Nanobody mutations at a dynein light chain interface

The starting design is a 118-residue nanobody that sits across the N-terminal tail of a eukaryotic dynein light chain, the strand that follows it and a neighbouring helix. All structures and outcomes here come from a structure prediction model, so real binding may differ.

Target sequence: MSLRKIIIKHLDMSQEMQKDALDIASQALDKFCIEKHIAAYIKKEFDKKYGPFWHCVVGRNFGSCVTHKANHFIYFYLSQIAILLFKAD

Starting nanobody: QVQLQESGGGLVQAGGSLRLSCAASGTISNADQFGWYRQAPGKEREFVATITREGITLYADSVKGRFTISRDNAKNTVYLQMNSLKPEDTAVYYCAVSLEDDDDKFYWGQGTQVTVSS

Predicted structure:
């Protein structure tokens, strides 16, 4: 696991889920280089732990507009990589 | 200009405990994230733990359950409580801090030696 600066941009999520999002995203960045594979790993780990229908977007420069379920949204950076993770329903 | 001063290293027997401290000084009113890294002789520097300004902690798998990172924002100080120490924990431990305004930049301390004998 490498040192990565953590910047949380927008948050509507429990502290426990927040810690898991950061930990799982850090693991994904250690394992994969392709943004699609990073997003898939994070989504799958969250589906496993917190139940299905999570969505994850990973990239360096994107806009987003989503509707999310209360307490099920985080948008953050690890280094310069933006990660959007949420449930819609 | 950020300056970091580690302390608390030393020699300890396996199974023992140590507490490392790192005080940040200089222009640090916007200190954001602290981290601990370690480097054993002949090995690459390895992540140990990090803590954000909000108190969110992450740990390397090798230290989960044994090490605890904490911070005192009033003192601009980060701590690493190391329990159940093993000989493989022997390394120079480095403190790092990032500032709120600096993208992807960490300032590093000089390191403190931790030696765990069997």
């Amino acid at each position: 696991m490498s040192l990565r600066k953590i910047i949380i941009k927008h948050l509507d999520m429990s502290q426990e889920m927040q810690k898991d999002a950061l930990d799982i995203a850090s693991q994904a960045l250690d394992k994969f280089c392709i943004e699609k594979h990073i997003a898939a790993y994070i989504k799958k780990e969250f589906d496993k732990k917190y139940g299905p229908f999570w969505h994850c977007v990973v990239g360096r420069n994107f806009g987003s507009c989503v509707t999310h379920k209360a307490n099920h949204f985080i948008y953050f950076y690890l280094s310069q990589i933006a990660i959007l993770l949420f449930k819609a329903d | 200009q950020v300056q970091l001063q580690e302390s608390g290293g030393g020699l300890v027997q396996a199974g023992g405990s140590l507490r490392l401290s790192c005080a940040a000084s200089g222009t640090i009113s916007n200190a954001d994230q602290f981290g601990w890294y370690r480097q054993a002789p002949g090995k690459e520097r390895e992540f140990v733990a990090t803590i954000t300004r909000e108190g969110i902690t992450l740990y390397a798998d090798s230290v989960k359950g044994r090490f605890t990172i904490s911070r005192d924002n009033a003192k601009n100080t980060v701590y690493l409580q190391m329990n159940s120490l093993k000989p493989e924990d022997t390394a120079v431990y480095y403190c790092a801090v990032s500032l709120e305004d600096d993208d992807d930049k960490f300032y590093w301390g000089q390191g403190t030696q931790v030696t765990v004998s069997s």

Numbering is sequential along each chain, with no antibody scheme. In CDR1, Gln33 hydrogen bonds to the backbone of target Arg4 and Ile6. CDR3 gathers around target Lys5, while framework residues Tyr37, Phe47 and Trp108 cover target Met1 and Leu3. Binder Ile56 and Leu58 rest on the helix near target Leu22. Each trial modifies the best design so far, called the parent sequence.

Trial 1 mutates Ile56 to Leu in CDR2, and predicted binding is essentially unchanged. Isoleucine lies against target Gln18 and Leu22, whereas leucine keeps only Leu22, and binder Phe47 picks up target Leu3. The similar hydrophobic side chains seem interchangeable here, and Ile56 stays.

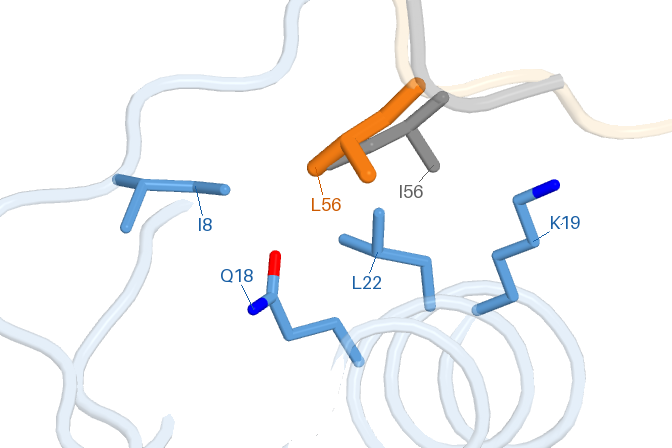
Ile56 to Leu, with the old side chain in gray, the new one in orange and target Ile8, Gln18, Lys19 and Leu22 in blue. The close-ups each come from a single predicted structure, whose polar contacts are dashed; the text follows the consensus of the predictions, so the two can differ.

Trial 2 combines Thr57 to Asn in CDR2 with Glu100 to Ser in CDR3, and predicted affinity rises. Thr57 only grazes target Lys19 on the helix, but asparagine hydrogen bonds to it. Position 100 goes from brushing target Lys5 to having no steady contact, and binder Phe47 gains target Leu3. The new hydrogen bond may help, though neither mutation is tested alone. Both enter the parent sequence.

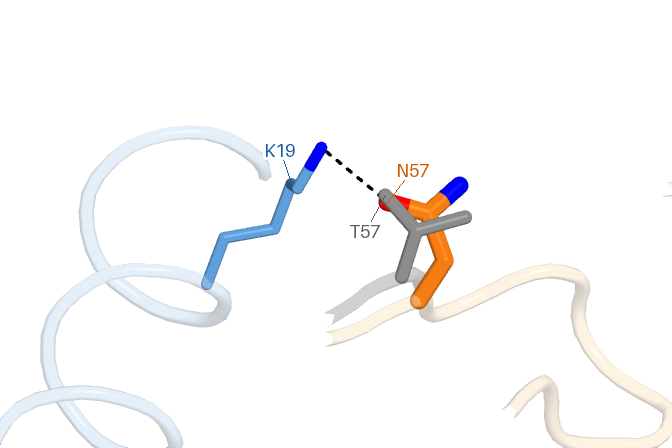
Thr57 to Asn beside target Lys19.

In trial 3, Asp104 to Gln in CDR3 ranks worse and is dropped. Aspartate hydrogen bonds to target Gln80, while the longer, neutral glutamine leans on target Lys5 instead. Hydrogen bonds from binder Tyr37 to target Leu3 and from binder Leu99 to target Lys5 also disappear, suggesting a loosened hold on the tail.

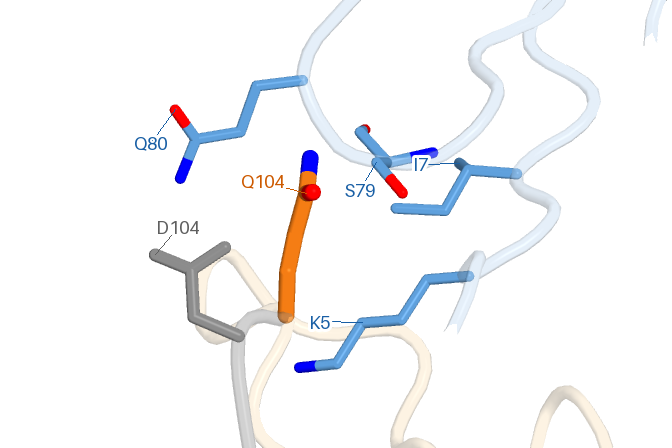
Asp104 to Gln with target Lys5, Ile7, Ser79 and Gln80.

Trial 4 changes Gln33 to Ile in CDR1, and predicted affinity falls sharply. The model can no longer place the nanobody with confidence. Isoleucine has no amide to hydrogen bond with the backbone of target Arg4 and Ile6, which probably removes an anchor. Gln33 is retained.

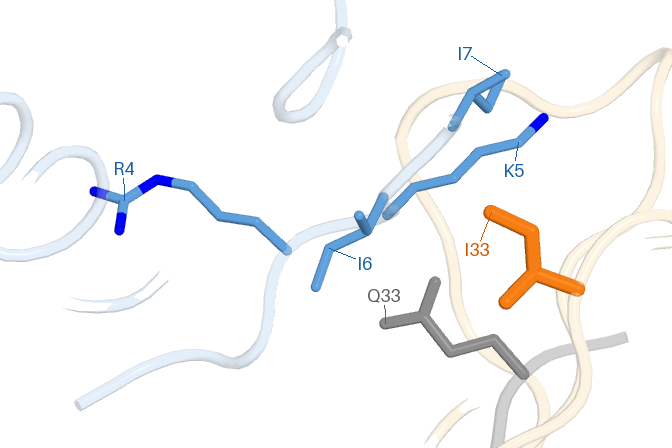
Gln33 to Ile with target Arg4, Lys5, Ile6 and Ile7.

With Asp102 to Ala in CDR3, trial 5 ranks far worse and is discarded. Asp102 hydrogen bonds to target Lys5 through its backbone, which alanine could also do, yet the variant has no reliable binding position. The contacts do not explain this, although the acidic side chain might shape the loop or complement the tail's positive charge.

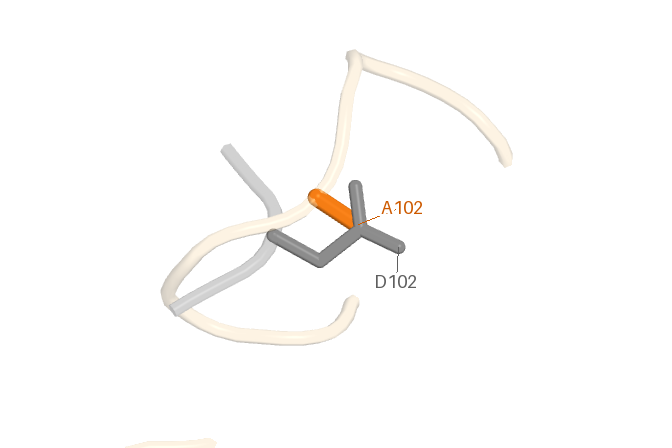
Asp102 to Ala, with no target residue close enough to draw.

Trial 6 mutates Phe106 to Leu in CDR3, and predicted binding is greatly reduced. The ring lies across target Leu3, Arg4 and Lys5, and with leucine the placement becomes uncertain. Leucine may give up that broad packing while offering nothing in return. The parent sequence stands.

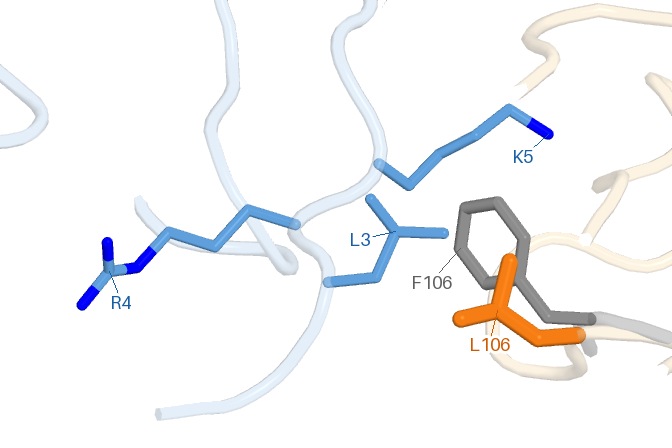
Phe106 to Leu, laid onto the earlier design's pose, with target Leu3, Arg4 and Lys5.

Trial 7 pairs Asp102 to Asn with Phe106 to Leu and ranks far worse. Both original residues touch target Lys5, but the variant yields no trustworthy complex to compare. Since Leu106 alone is enough for such a loss, the effect of neutralising position 102 remains unknown. Neither mutation is kept.

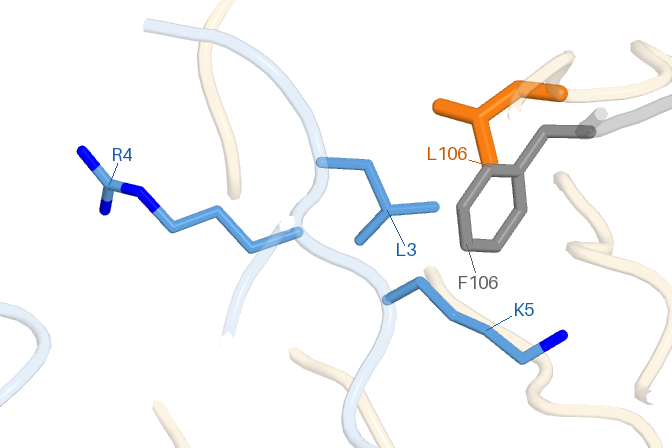
Phe106 to Leu in the double mutant, laid onto the earlier design's pose, with target Leu3, Arg4 and Lys5.

In trial 8, Asn57 to Tyr leaves predicted affinity about level. Tyrosine replaces the hydrogen bond to target Lys19 with packing against it, and binder Ile56 loses target Leu22. Lysine has both a charged tip and a hydrocarbon stem, which may let it accept either partner. Asn57 stays.

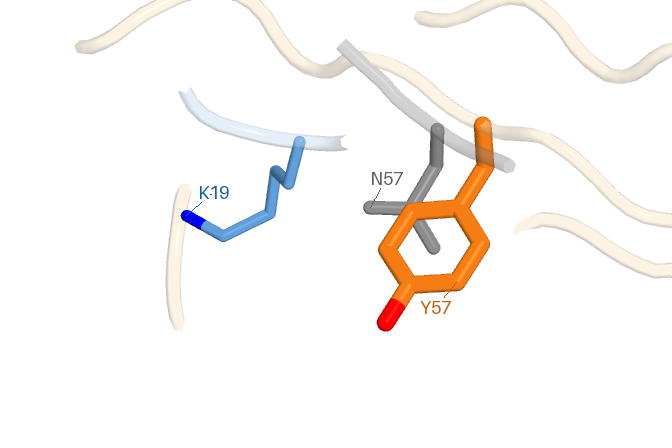
Asn57 to Tyr beside target Lys19.

Trial 9 changes Asp32 to Tyr in CDR1, and predicted binding is improved. A salt bridge to target Lys5 gives way to packing against Lys5 and Ile6, plus a hydrogen bond to the Ile6 backbone. Nearby packing shifts too: binder Gln33 moves from target Ile6 to Lys5, binder Phe47 moves from target Leu3 to Arg4, and binder Arg45 reaches target Met1. Covering this stretch while bonding to its backbone appears to be worth more than the charge pair. Tyr32 joins the parent sequence.

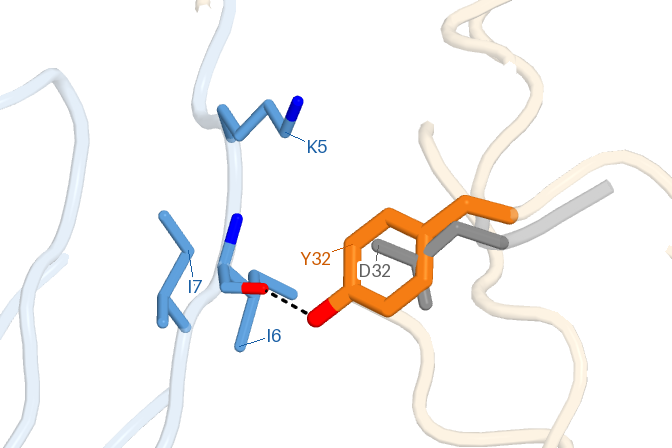
Asp32 to Tyr with target Lys5, Ile6 and Ile7.

Trial 10 mutates Ser98 to Ala in CDR3, and predicted affinity falls steeply. Removing the hydroxyl ends a hydrogen bond to target Lys5 and leaves only a glancing contact. Binder Asn57 also loses its backbone bond to target Lys19. New salt bridges from binder Lys64 and Asp103 to target Asp23 and Lys5, respectively, do not compensate, suggesting that the serine helps position Lys5. Ser98 remains.

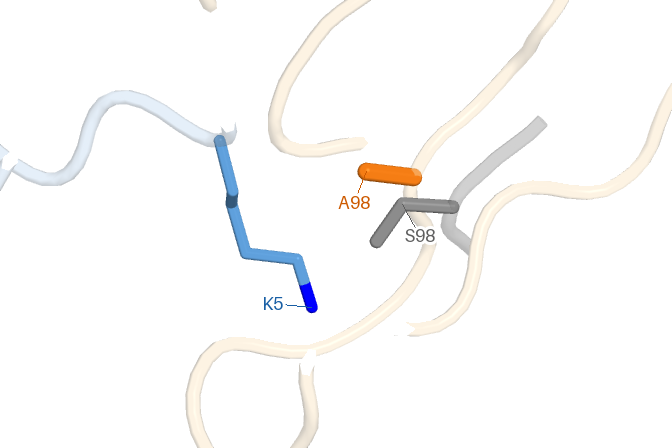
Ser98 to Ala beside target Lys5.

In trial 11, Phe106 to Thr ranks better and is carried forward. The ring's packing against target Leu3 and Lys5 is exchanged for a hydrogen bond to the Leu3 backbone. Binder Tyr37 moves its hydrogen bond from the backbone of target Leu3 to that of Arg4, and binder Gln33 gains Leu3 as Trp108 loses it. The hydroxyl may supply what leucine could not, although leucine was tried before Tyr32 was present.

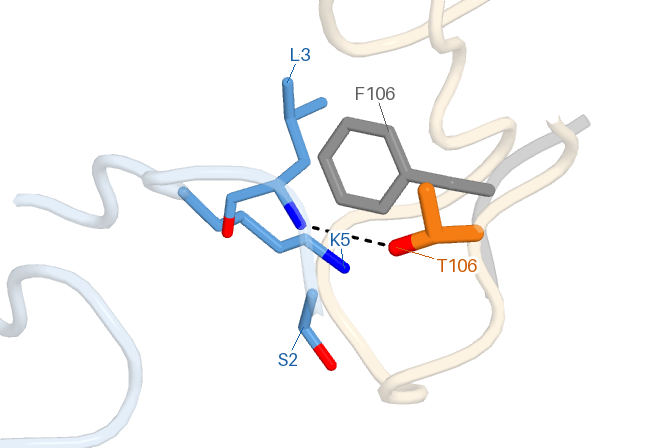
Phe106 to Thr with target Ser2, Leu3 and Lys5.

Trial 12 changes Asp101 to Glu in CDR3, and predicted affinity rises. Aspartate scarcely reaches target Lys5 and Ile7, whereas glutamate rests against Ile7 and hydrogen bonds to Lys5 through its own backbone. Binder Ser98 and Thr106 also gain packing against the tail. With the charge unchanged, extra reach is the likely benefit. Glu101 enters the parent sequence.

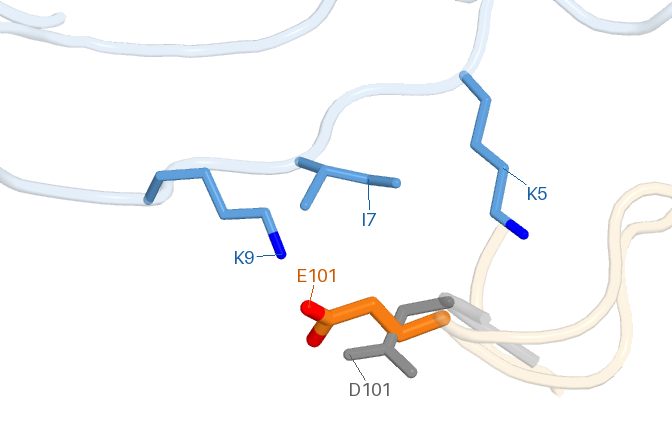
Asp101 to Glu with target Lys5, Ile7 and Lys9.

With Ser100 to Tyr in trial 13, predicted binding is effectively unchanged. By now Ser100 hydrogen bonds to target Lys5 through its backbone, and tyrosine does the same. The ring adds no contact, so side-chain size seems to matter little here. Ser100 stays.

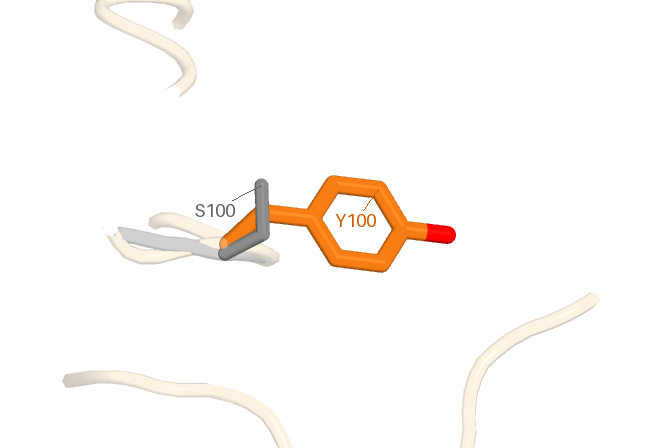
Ser100 to Tyr, with no target residue near enough to draw.

Trial 14 mutates Ser100 to Pro, which ranks far worse and is dropped. Proline touches target Ile7 but loses the backbone bond to Lys5, and although binder Leu99 gains such a bond, Tyr32 loses its Lys5 packing and its bond to the target Ile6 backbone. Since serine and tyrosine both fit, proline's constrained backbone probably reshapes the loop.

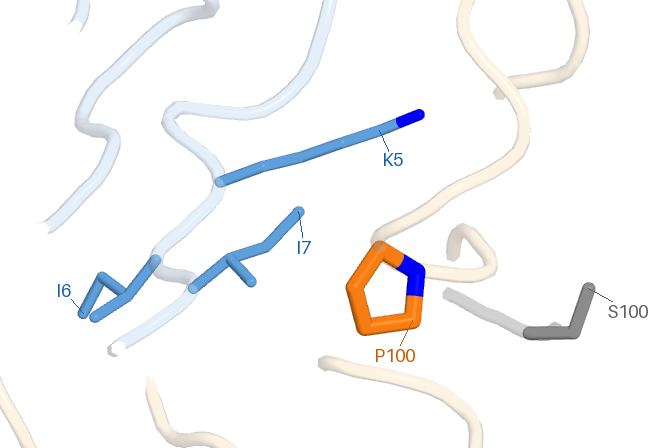
Ser100 to Pro, with the old binder laid onto the new pose, near target Lys5, Ile6 and Ile7.

In trial 15, Thr50 to Ser in CDR2 strongly reduces predicted binding. Threonine lightly touches target Leu3, Arg4 and Ile6, and serine brushes only Arg4. Binder Thr106 loses its packing against target Leu3, while Ile56 gains target Leu22. These small shifts hardly explain the size of the loss, though the missing methyl may support neighbouring side chains. Thr50 is retained.

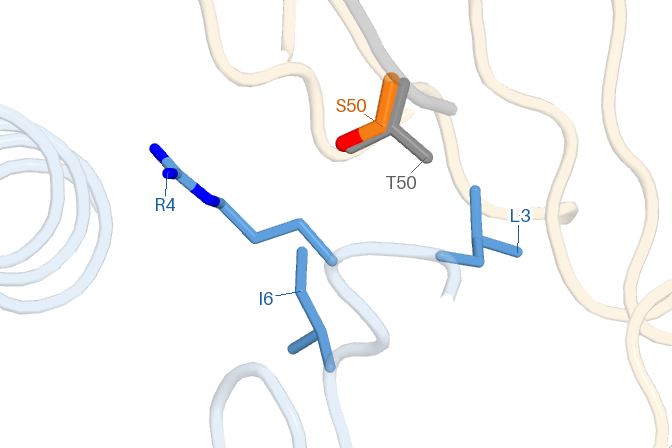
Thr50 to Ser with target Leu3, Arg4 and Ile6.

Trial 16 changes Ile56 to Arg and ranks about the same. Isoleucine now only skims target Ile6, Ile8, Gln18 and Leu22. Arginine hydrogen bonds to Gln18, and binder Asn57 gains a bond to target Lys19, but competition from water may leave these bonds little net value. Ile56 stays.

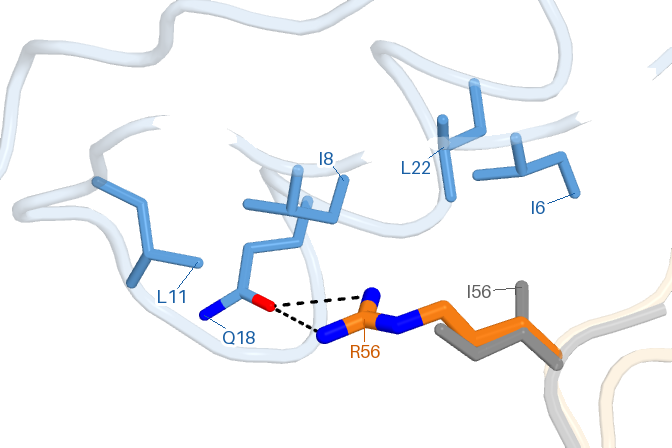
Ile56 to Arg with target Ile6, Ile8, Leu11, Gln18 and Leu22.

The best design overall comes from trial 12 and carries Asp32 to Tyr, Thr57 to Asn, Glu100 to Ser, Asp101 to Glu and Phe106 to Thr. It ranks far better than the start, with a confidently predicted interface.

Final nanobody: QVQLQESGGGLVQAGGSLRLSCAASGTISNAYQFGWYRQAPGKEREFVATITREGINLYADSVKGRFTISRDNAKNTVYLQMNSLKPEDTAVYYCAVSLSEDDDKTYWGQGTQVTVSS

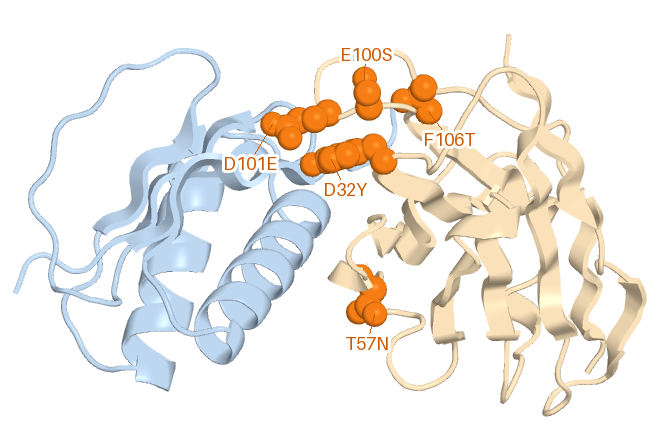
The whole final complex, with the target in pale blue, the binder in pale orange and side chains that differ from the start as orange spheres.

The predictions favor a binder that hydrogen bonds along the target backbone from Ser2 to Ile6, using Tyr32, Gln33, Tyr37 and Thr106, whose side chains combine polar groups with packing surface. They also favor surrounding target Lys5 with the Ser98 hydroxyl and the CDR3 backbone, with a glutamate at binder position 101 to reach target Ile7. On the helix side, binder Leu58 supplies packing, while positions 56 and 57 tolerate varied side chains. The changes to avoid, as modelled, are Ile at 33, Ser at 50, Ala at 98 or 102, Pro at 100, Gln at 104 and Leu at 106.